# Fitting a Nanobody to a Nucleotidyltransferase Surface

A surface that mixes hydrocarbon with charge poses a chemical problem: a binder must bury nonpolar groups without stranding charged ones away from water. The target here, a nucleotidyltransferase family protein from Sphingomonas, presents such a site, with leucines, methionines and prolines interspersed among arginines.

Target sequence: MRVAVVLAAGRSRRFGRQNKLLARIGALSLIERTLAIARAAPVARVIVVTGHGRAAVTRAARGPRTTIVRARDHAEGMGASLRAALRALRPCERQMLLFLGDMPAVPPGMAGRLARALRAGDAGVRPAYRGRPGHPVLLRLPPPMVPKGDAGPGRGLAMRTVAGPRGCVQDIDTRQMLIRLAPKQSIVR

The binder is a nanobody, with three variable loops (CDR1, CDR2 and CDR3) on a supporting framework.

Starting sequence: QVQLVESGGGMVQPGGSLRLSCAASGFIEDIYIMSWVRRAPGKGPEWVSYIYPESGRADYADSVKGRFTISRDNAKNTLYLQMNSLKPEDTALYYCARIAILPTFELEVIWGQGTQVTVSS

Folding the sequences together gives this model.
Amino acid sequence: MRVAVVLAAGRSRRFGRQNKLLARIGALSLIERTLAIARAAPVARVIVVTGHGRAAVTRAARGPRTTIVRARDHAEGMGASLRAALRALRPCERQMLLFLGDMPAVPPGMAGRLARALRAGDAGVRPAYRGRPGHPVLLRLPPPMVPKGDAGPGRGLAMRTVAGPRGCVQDIDTRQMLIRLAPKQSIVR
Amino acid sequence: QVQLVESGGGMVQPGGSLRLSCAASGFIEDIYIMSWVRRAPGKGPEWVSYIYPESGRADYADSVKGRFTISRDNAKNTLYLQMNSLKPEDTALYYCARIAILPTFELEVIWGQGTQVTVSS
Repeated sequence: MRVAVVLAAGRSRRFGRQNKLLARIGALSLIERTLAIARAAPVARVIVVTGHGRAAVTRAARGPRTTIVRARDHAEGMGASLRAALRALRPCERQMLLFLGDMPAVPPGMAGRLARALRAGDAGVRPAYRGRPGHPVLLRLPPPMVPKGDAGPGRGLAMRTVAGPRGCVQDIDTRQMLIRLAPKQSIVR
Repeated sequence: QVQLVESGGGMVQPGGSLRLSCAASGFIEDIYIMSWVRRAPGKGPEWVSYIYPESGRADYADSVKGRFTISRDNAKNTLYLQMNSLKPEDTALYYCARIAILPTFELEVIWGQGTQVTVSS
């Protein structure tokens, strides 16, 4: 089975003291927009990884087929968030589709394209835009093993890329970027 | 530096038992997915079992369910594979592995050197 994981534990110092995931583009916050994309993906459920003391993000993340887990570190750390996601996996959940909470421009169809592009020998697949690796990222767990003669298993893990648009590499990390993406209405946060 | 060292392999008759150990150094193994993988003669690698971080929940290949048990001892930073009711088909080089997702969202697998298990009369 495939599960989506939305990483929502980080802070952005460049967004000021406010949590950027709660900042709005029109009627929806960044996290709500990313969750809509993840929930529309071809997945059995969505795991949302939150930080400590993030009640508002947790409340925004509630929804159908959604499990919320907390990263255990108080400080920001991608490693802690990824470990929290791994702890939440069920044994039958062998494909993980990783989303960042601050990428509302990811095309809704991108997840389906990644799922169709994954081949039996691939450890994962992700989009690339003008050579920049993007999101979401589809990973196979456990990864396929590459034999290496009599010296042990190989080191290489096949990570493939497919063409993807700018939205696959476009995170929101300043208020100026949020303003540029807003419709004609004022940005709430 | 990260190292995994397997031990406990050997020759055993069908129906016998062995316990493999994997001593971990350079990291705390109970916060990663840890796995046993085997490679039988003439075949590609096959995952045997893995154990989830912290919870101790495990999964097994169908071919070993009910016969093999993965476990960890956090005090010794050591992963185990108890293998009971061994069959000739279990003959393989057995590797311990650590699986992590890097901050770049790529998978990293760290391997031990392997320990040989031979089941024959």

All structures and binding effects here are computed, and confirming them would take experiments. Residues are numbered sequentially along each chain, not by an antibody convention. Each design is compared with the parent sequence, the best one so far, and every substitution is in the binder.

## Design 1: Y52->F, P53->V, L107->V

In CDR2, Y52 touches target L89 and P91 and hydrogen-bonds to the target R90 backbone, while P53 meets target L86 and R87. In CDR3, L107 lies against target L139, L141 and P143. With these substitutions, the predicted outcome for binding is essentially no change, so the parent sequence stays.

F52 now meets target L86, and V53 has no steady partner. V107 touches target A123 and forms a backbone hydrogen bond with target L157. Gains and losses plausibly cancel.

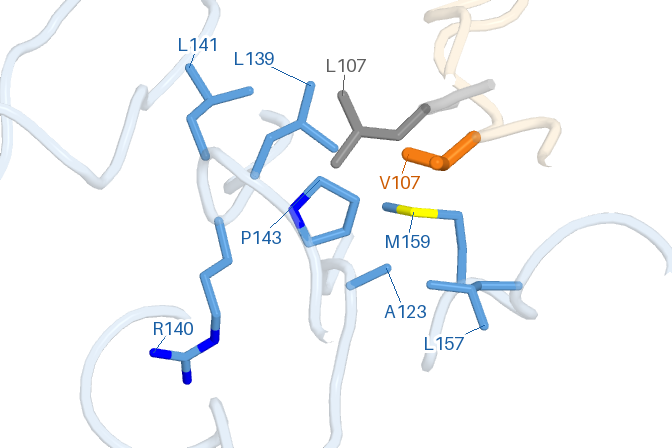
L107->V beside target A123, L139, L141, P143 and L157, with the old side chain gray, the new one orange and target residues blue. In every panel, a dashed line is a polar contact in that particular model; only those that persist from model to model count as bonds in the text.

## Design 2: I31->D, E54->Y

I31 in CDR1 rests against target R83, and E54 in CDR2 forms a salt bridge with target R87. The modelled interface is likely worse than that of the parent sequence, which is retained.

The binder shifts, and D31 pairs with target R72. Y54 still touches target R87 but cannot balance its charge, a possible reason for the decline.

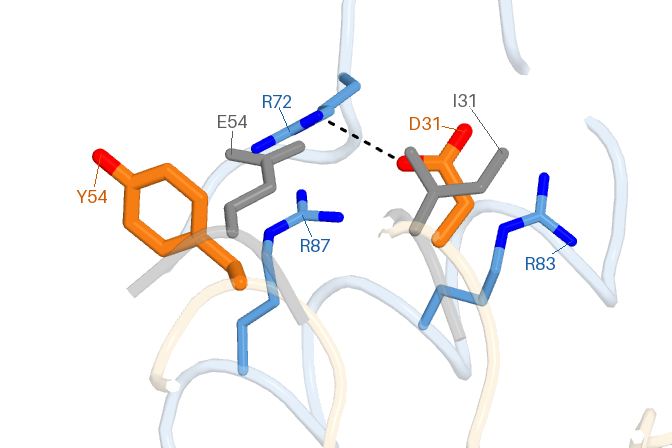
I31->D and E54->Y with target R72, R83 and R87.

## Design 3: Y52->W, R57->T

Both positions lie in CDR2, where Y52 contacts target L89, R90 and P91, and R57 only grazes target R87 and L89. The prediction points to a possible affinity gain, and this design becomes the parent sequence.

W52 keeps only the contact with target L89, T57 settles against target P91, and binder Y50 gains a hydrogen bond to target R94. Removing a positive charge near the target's arginines may help, although neither substitution is tested alone.

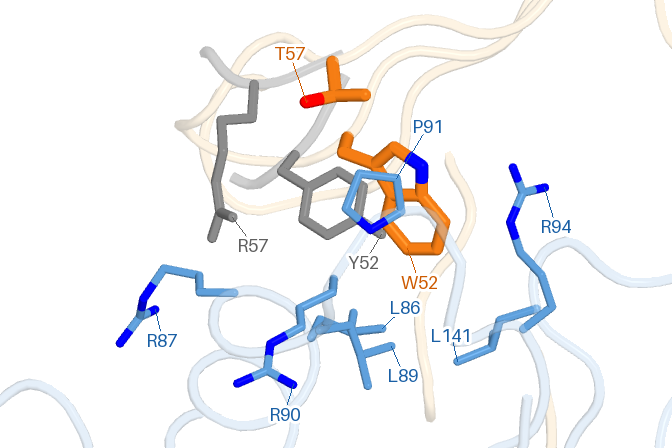
Y52->W and R57->T with target R87, L89, P91 and R94.

## Design 4: E29->V, W52->L, T104->S

E29 in CDR1 has no steady partner, W52 touches target L89, and T104 in CDR3 hydrogen-bonds through its backbone to target R126. The set is predicted to benefit binding and is carried forward.

V29 also lacks a partner, while L52 and S104 preserve their predecessors' contacts. Binder I33 gains contact with target L86 and L141, and binder W47 with target R94, though a few interactions lapse, including the new Y50 hydrogen bond. Smaller side chains may let their neighbors settle closer, but the substituted positions offer no direct explanation.

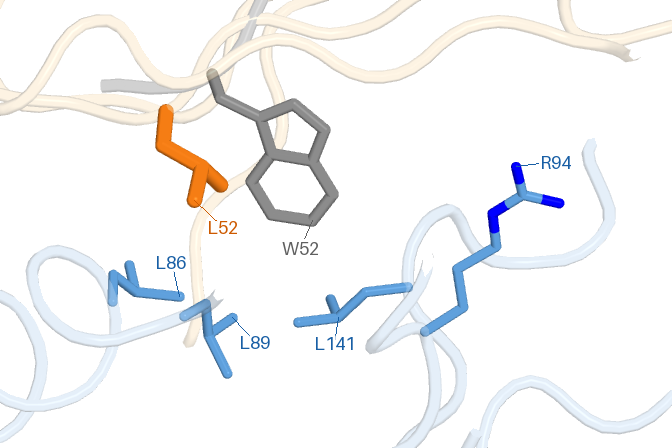
W52->L with target L86, L89, R94 and L141.

## Design 5: T57->I, I99->W, V109->M

T57 sits against target P91. In CDR3, I99 touches target P143 and M145, and V109 touches target L157. The resulting binder is expected to engage the target far less tightly than the parent sequence does, and it is set aside.

I57 and M109 keep the same partners. W99 meets target L141, P142 and P143 but loses M145, while binder I33 separates from target L141. The bulky indole may disturb the surrounding fit, though the other enlargements could contribute.

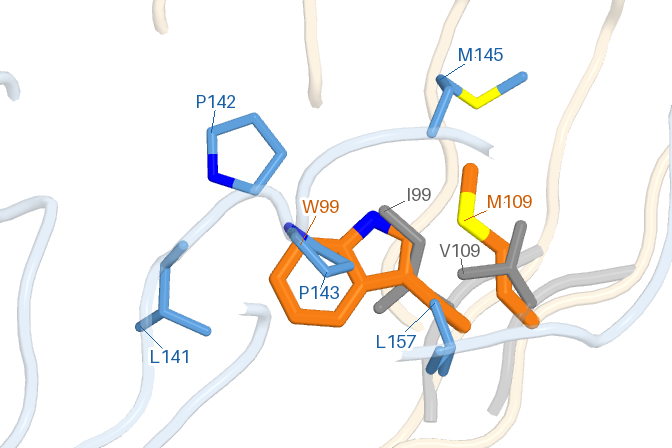
V109->M and I99->W with target L141, P142, P143, M145 and L157.

## Design 6: I33->V, E54->D

I33 in CDR1 contacts target L86 and L141, and E54 now forms salt bridges with target R72, R83 and R87. When both side chains are shortened, computed binding is about the same, and the parent sequence stands.

V33 retains target L86, and D54 keeps a salt bridge only with target R72. New contacts from binder Y50 and L52 to target P91 may compensate for the reduced reach.

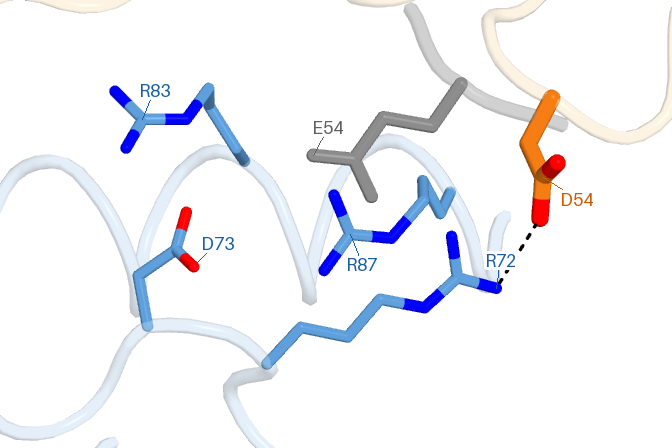
E54->D with target R72, D73, R83 and R87.

## Design 7: L52->G, E54->M, F105->K

L52 touches target L89, and E54 pairs with the target's arginine cluster. F105 in CDR3 occupies a largely nonpolar pocket lined by target L7, M78, L82, L98, L100, H135 and V137. The calculation signals a possible large loss of affinity, so the substitutions are dropped.

No reliable binding arrangement emerges, leaving the new contacts unknown. Burying a lysine charge would probably be costly, as might losing the leucine contact and the salt bridges.

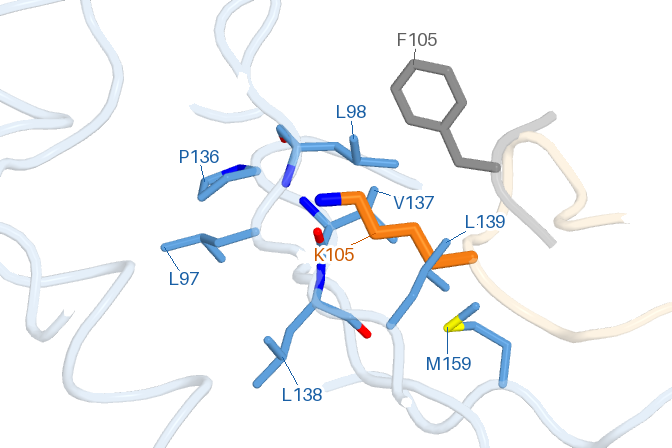
F105->K laid onto the earlier design's pose, with target L98, V137 and L139.

## Design 8: I31->T, L52->D, S55->I

I31 contacts target R83, while L52 and its CDR2 neighbor S55 contact target L89 and R87, respectively. Together the substitutions are predicted to be strongly detrimental, and the parent sequence is kept.

The binder cannot be placed with confidence. One possible cause is the carboxylate at position 52, where the tolerated residues are aromatic or aliphatic, but the effects cannot be separated.

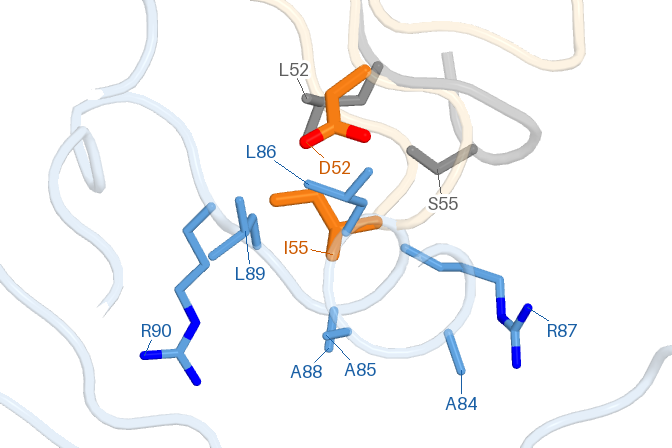
S55->I and L52->D laid onto the earlier design's pose, with target L86, R87, L89 and R90.

## Design 9: S35->R, I101->V, S104->T

S35 in CDR1 lightly brushes target M145. I101 in CDR3 nestles against target L82, L86 and L139, and the S104 backbone bonds to target R126. The predicted result is a steep decline in binding, so none is adopted.

R35 reaches target P142 and P143, hydrogen-bonding to the latter's backbone, while binder framework residues P45 and W47 lose target P147 and P142, respectively. V101 loses target L86, and T104 keeps the backbone bond. Crowding by arginine and thinner packing by valine are both plausible costs.

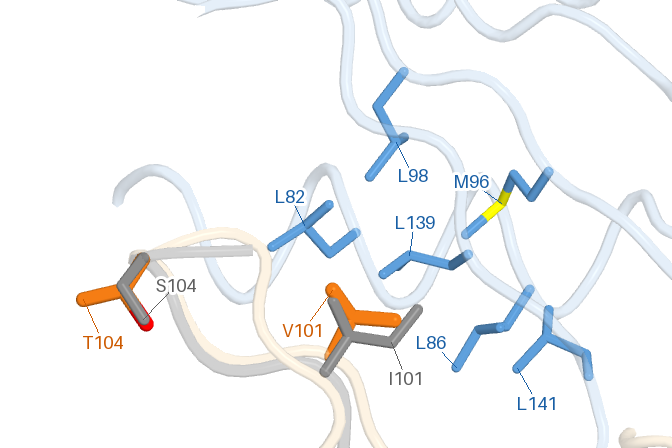
I101->V and S104->T with target L82, L86, L98 and L139.

## Design 10: S35->N, T57->K, F105->S

S35 scarcely reaches target M145, T57 meets target P91, and F105 fills the nonpolar pocket. The computed interface is likely far worse than that of the parent sequence, which remains in place.

The binder moves: N35 touches target L178, S105 hydrogen-bonds to target R33, and K57 finds no steady partner. Serine is probably too small and polar to anchor the loop in the pocket, and lysine restores positive charge near the target's arginines.

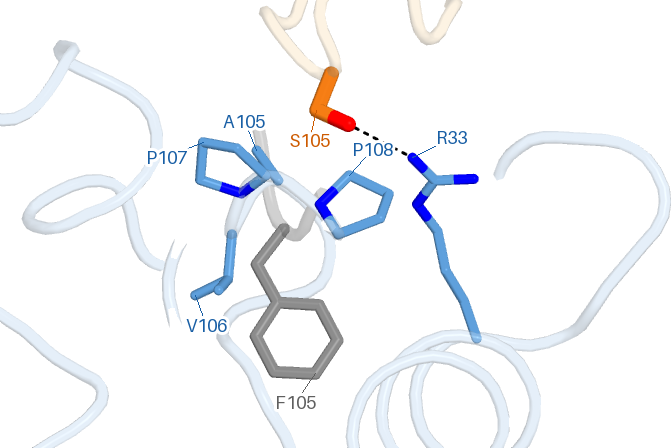
F105->S, with the old binder laid onto the new pose, near target R33, V106 and P107.

## Design 11: F105->L, E108->V, I110->L

F105 sits in the pocket, while E108 and I110, farther along CDR3, make no lasting target contact. The prediction indicates a possible gain in affinity, and all three substitutions enter the parent sequence.

L105 retains target L82, L98 and V137. V108 lies against target G154 and R155, L110 also reaches target G154, and binder R98 gains a hydrogen bond to the target P153 backbone. Leucine appears sufficient for the pocket, and the benefit may come from CDR3 engaging more of the adjoining surface.

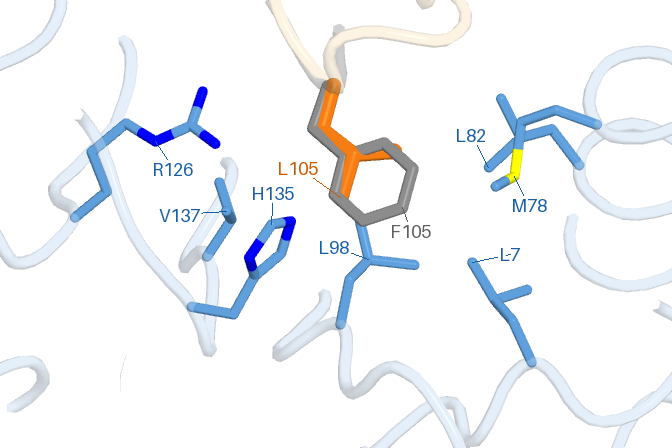
F105->L with target M78, L82, L98, H135 and V137.

## Design 12: S35->Y, L102->I

S35 makes only glancing contact with target M145, as does CDR3 residue L102 with target L82. The pair is expected to be highly detrimental to binding and is not kept.

I102 remains marginal. Y35 meets target P142, but binder Y50, R98 and I99 lose their contacts with target L141, P153 and M145, respectively. This suggests that the ring takes up room its neighbors need.

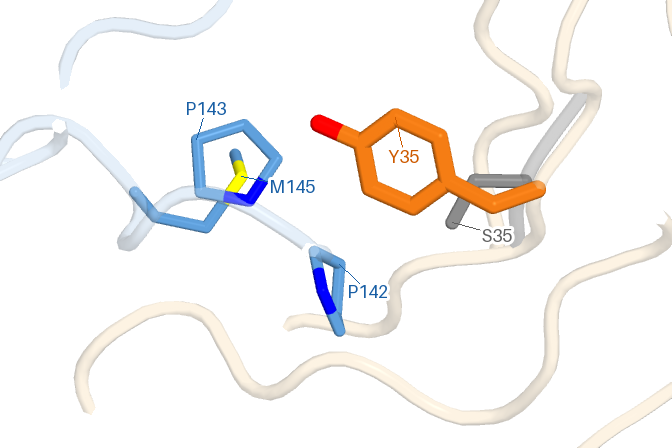
S35->Y with target P142, P143 and M145.

## Design 13: S104->E, L107->D

The S104 backbone bonds to target R126. L107 lies among target A123, L139, P143 and L157, sharing a backbone hydrogen bond with the last. This binder is predicted to hold the target far less tightly, leaving the parent sequence unchanged.

No dependable model of the complex results. Aspartate at position 107 would put charge into a nonpolar patch, a likely penalty, although E104 may add to it.

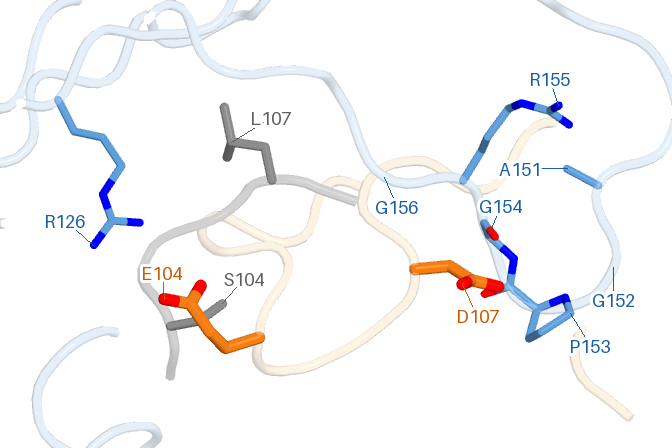
L107->D and S104->E laid onto the earlier design's pose, with target R126, P153, G154 and R155.

## Design 14: S35->W, R98->V, I101->W

S35 skims target M145, R98 in CDR3 bonds to the target P153 backbone, and I101 contacts target L82, L86 and L139. The computed outcome is a large decline in binding, and the design is discarded.

The binder's placement is uncertain. Two tryptophans may overfill the interface, and valine has no side-chain hydrogen-bond donor to replace those of arginine.

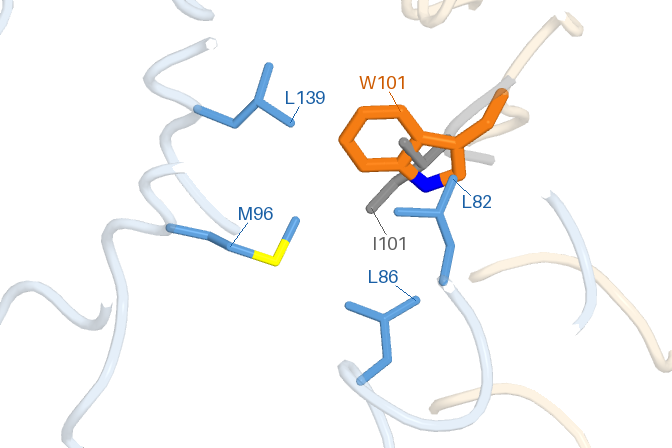
I101->W with target L82, L86, M96 and L139.

## Design 15: I31->D, S104->T

I31 leans on target R83, and the S104 backbone bonds to target R126. The modelled interface is likely about equal to that of the parent sequence, which is retained.

D31 hardly reaches target R83, and T104 preserves the backbone bond. Their tolerance here suggests that the accompanying substitutions drive the losses in designs 2 and 9, although the parent sequences differ.

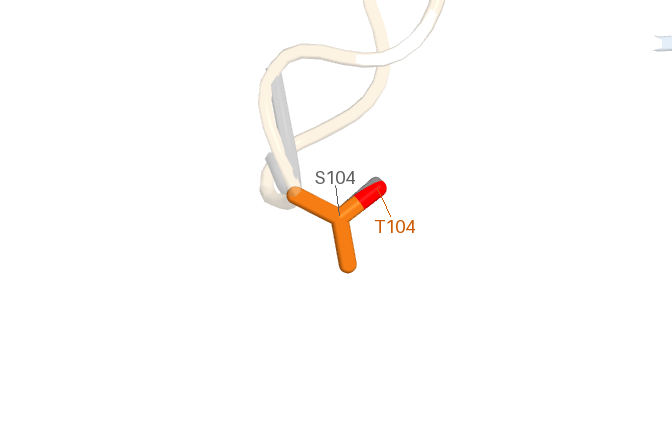
S104->T, with no target residue close enough to be drawn.

## The resulting binder

Design 11 is the best overall, with a confidently modelled interface and far better predicted binding than the start. Relative to the starting sequence, it carries E29->V, Y52->L, R57->T, T104->S, F105->L, E108->V and I110->L.

Final sequence: QVQLVESGGGMVQPGGSLRLSCAASGFIVDIYIMSWVRRAPGKGPEWVSYILPESGTADYADSVKGRFTISRDNAKNTLYLQMNSLKPEDTALYYCARIAILPSLELVVLWGQGTQVTVSS

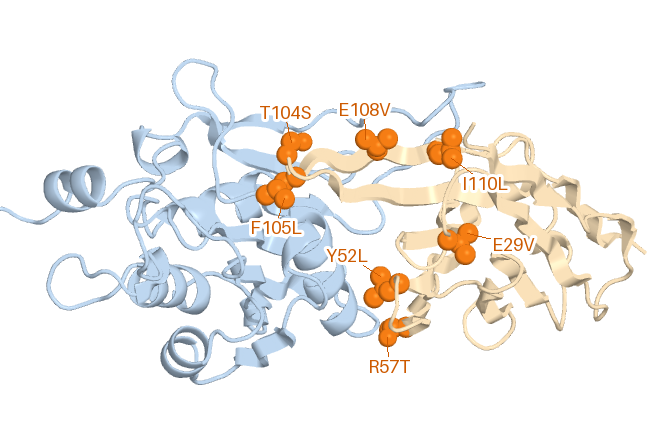
The final complex, with the target pale blue, the binder pale orange and side chains that differ from the start as orange spheres.

## What this target wants from a binder

The predictions favor a hydrophobic CDR3 with moderately sized side chains: isoleucine at 99 and 101, leucine or phenylalanine at 105, and leucine or valine at 107. Aliphatic residues at 108 to 110 extend the interface along target G154, R155 and L157. Binder position 104 bonds through its backbone and accepts serine or threonine.

Elsewhere on the binder, they favor isoleucine or valine at 33, leucine or an aromatic residue at 52, an acid at 54 facing the target's arginines, and a small neutral residue at 57. Binder D59 pairs with target R94, while framework P45, W47 and W111 cover the target's proline-rich stretch.

The predictions argue against enlarging binder S35, placing tryptophan at 99 or 101, introducing charge at 52, 105 or 107, or shrinking 105 to serine. Because the substitutions come in groups, each of these preferences remains an inference.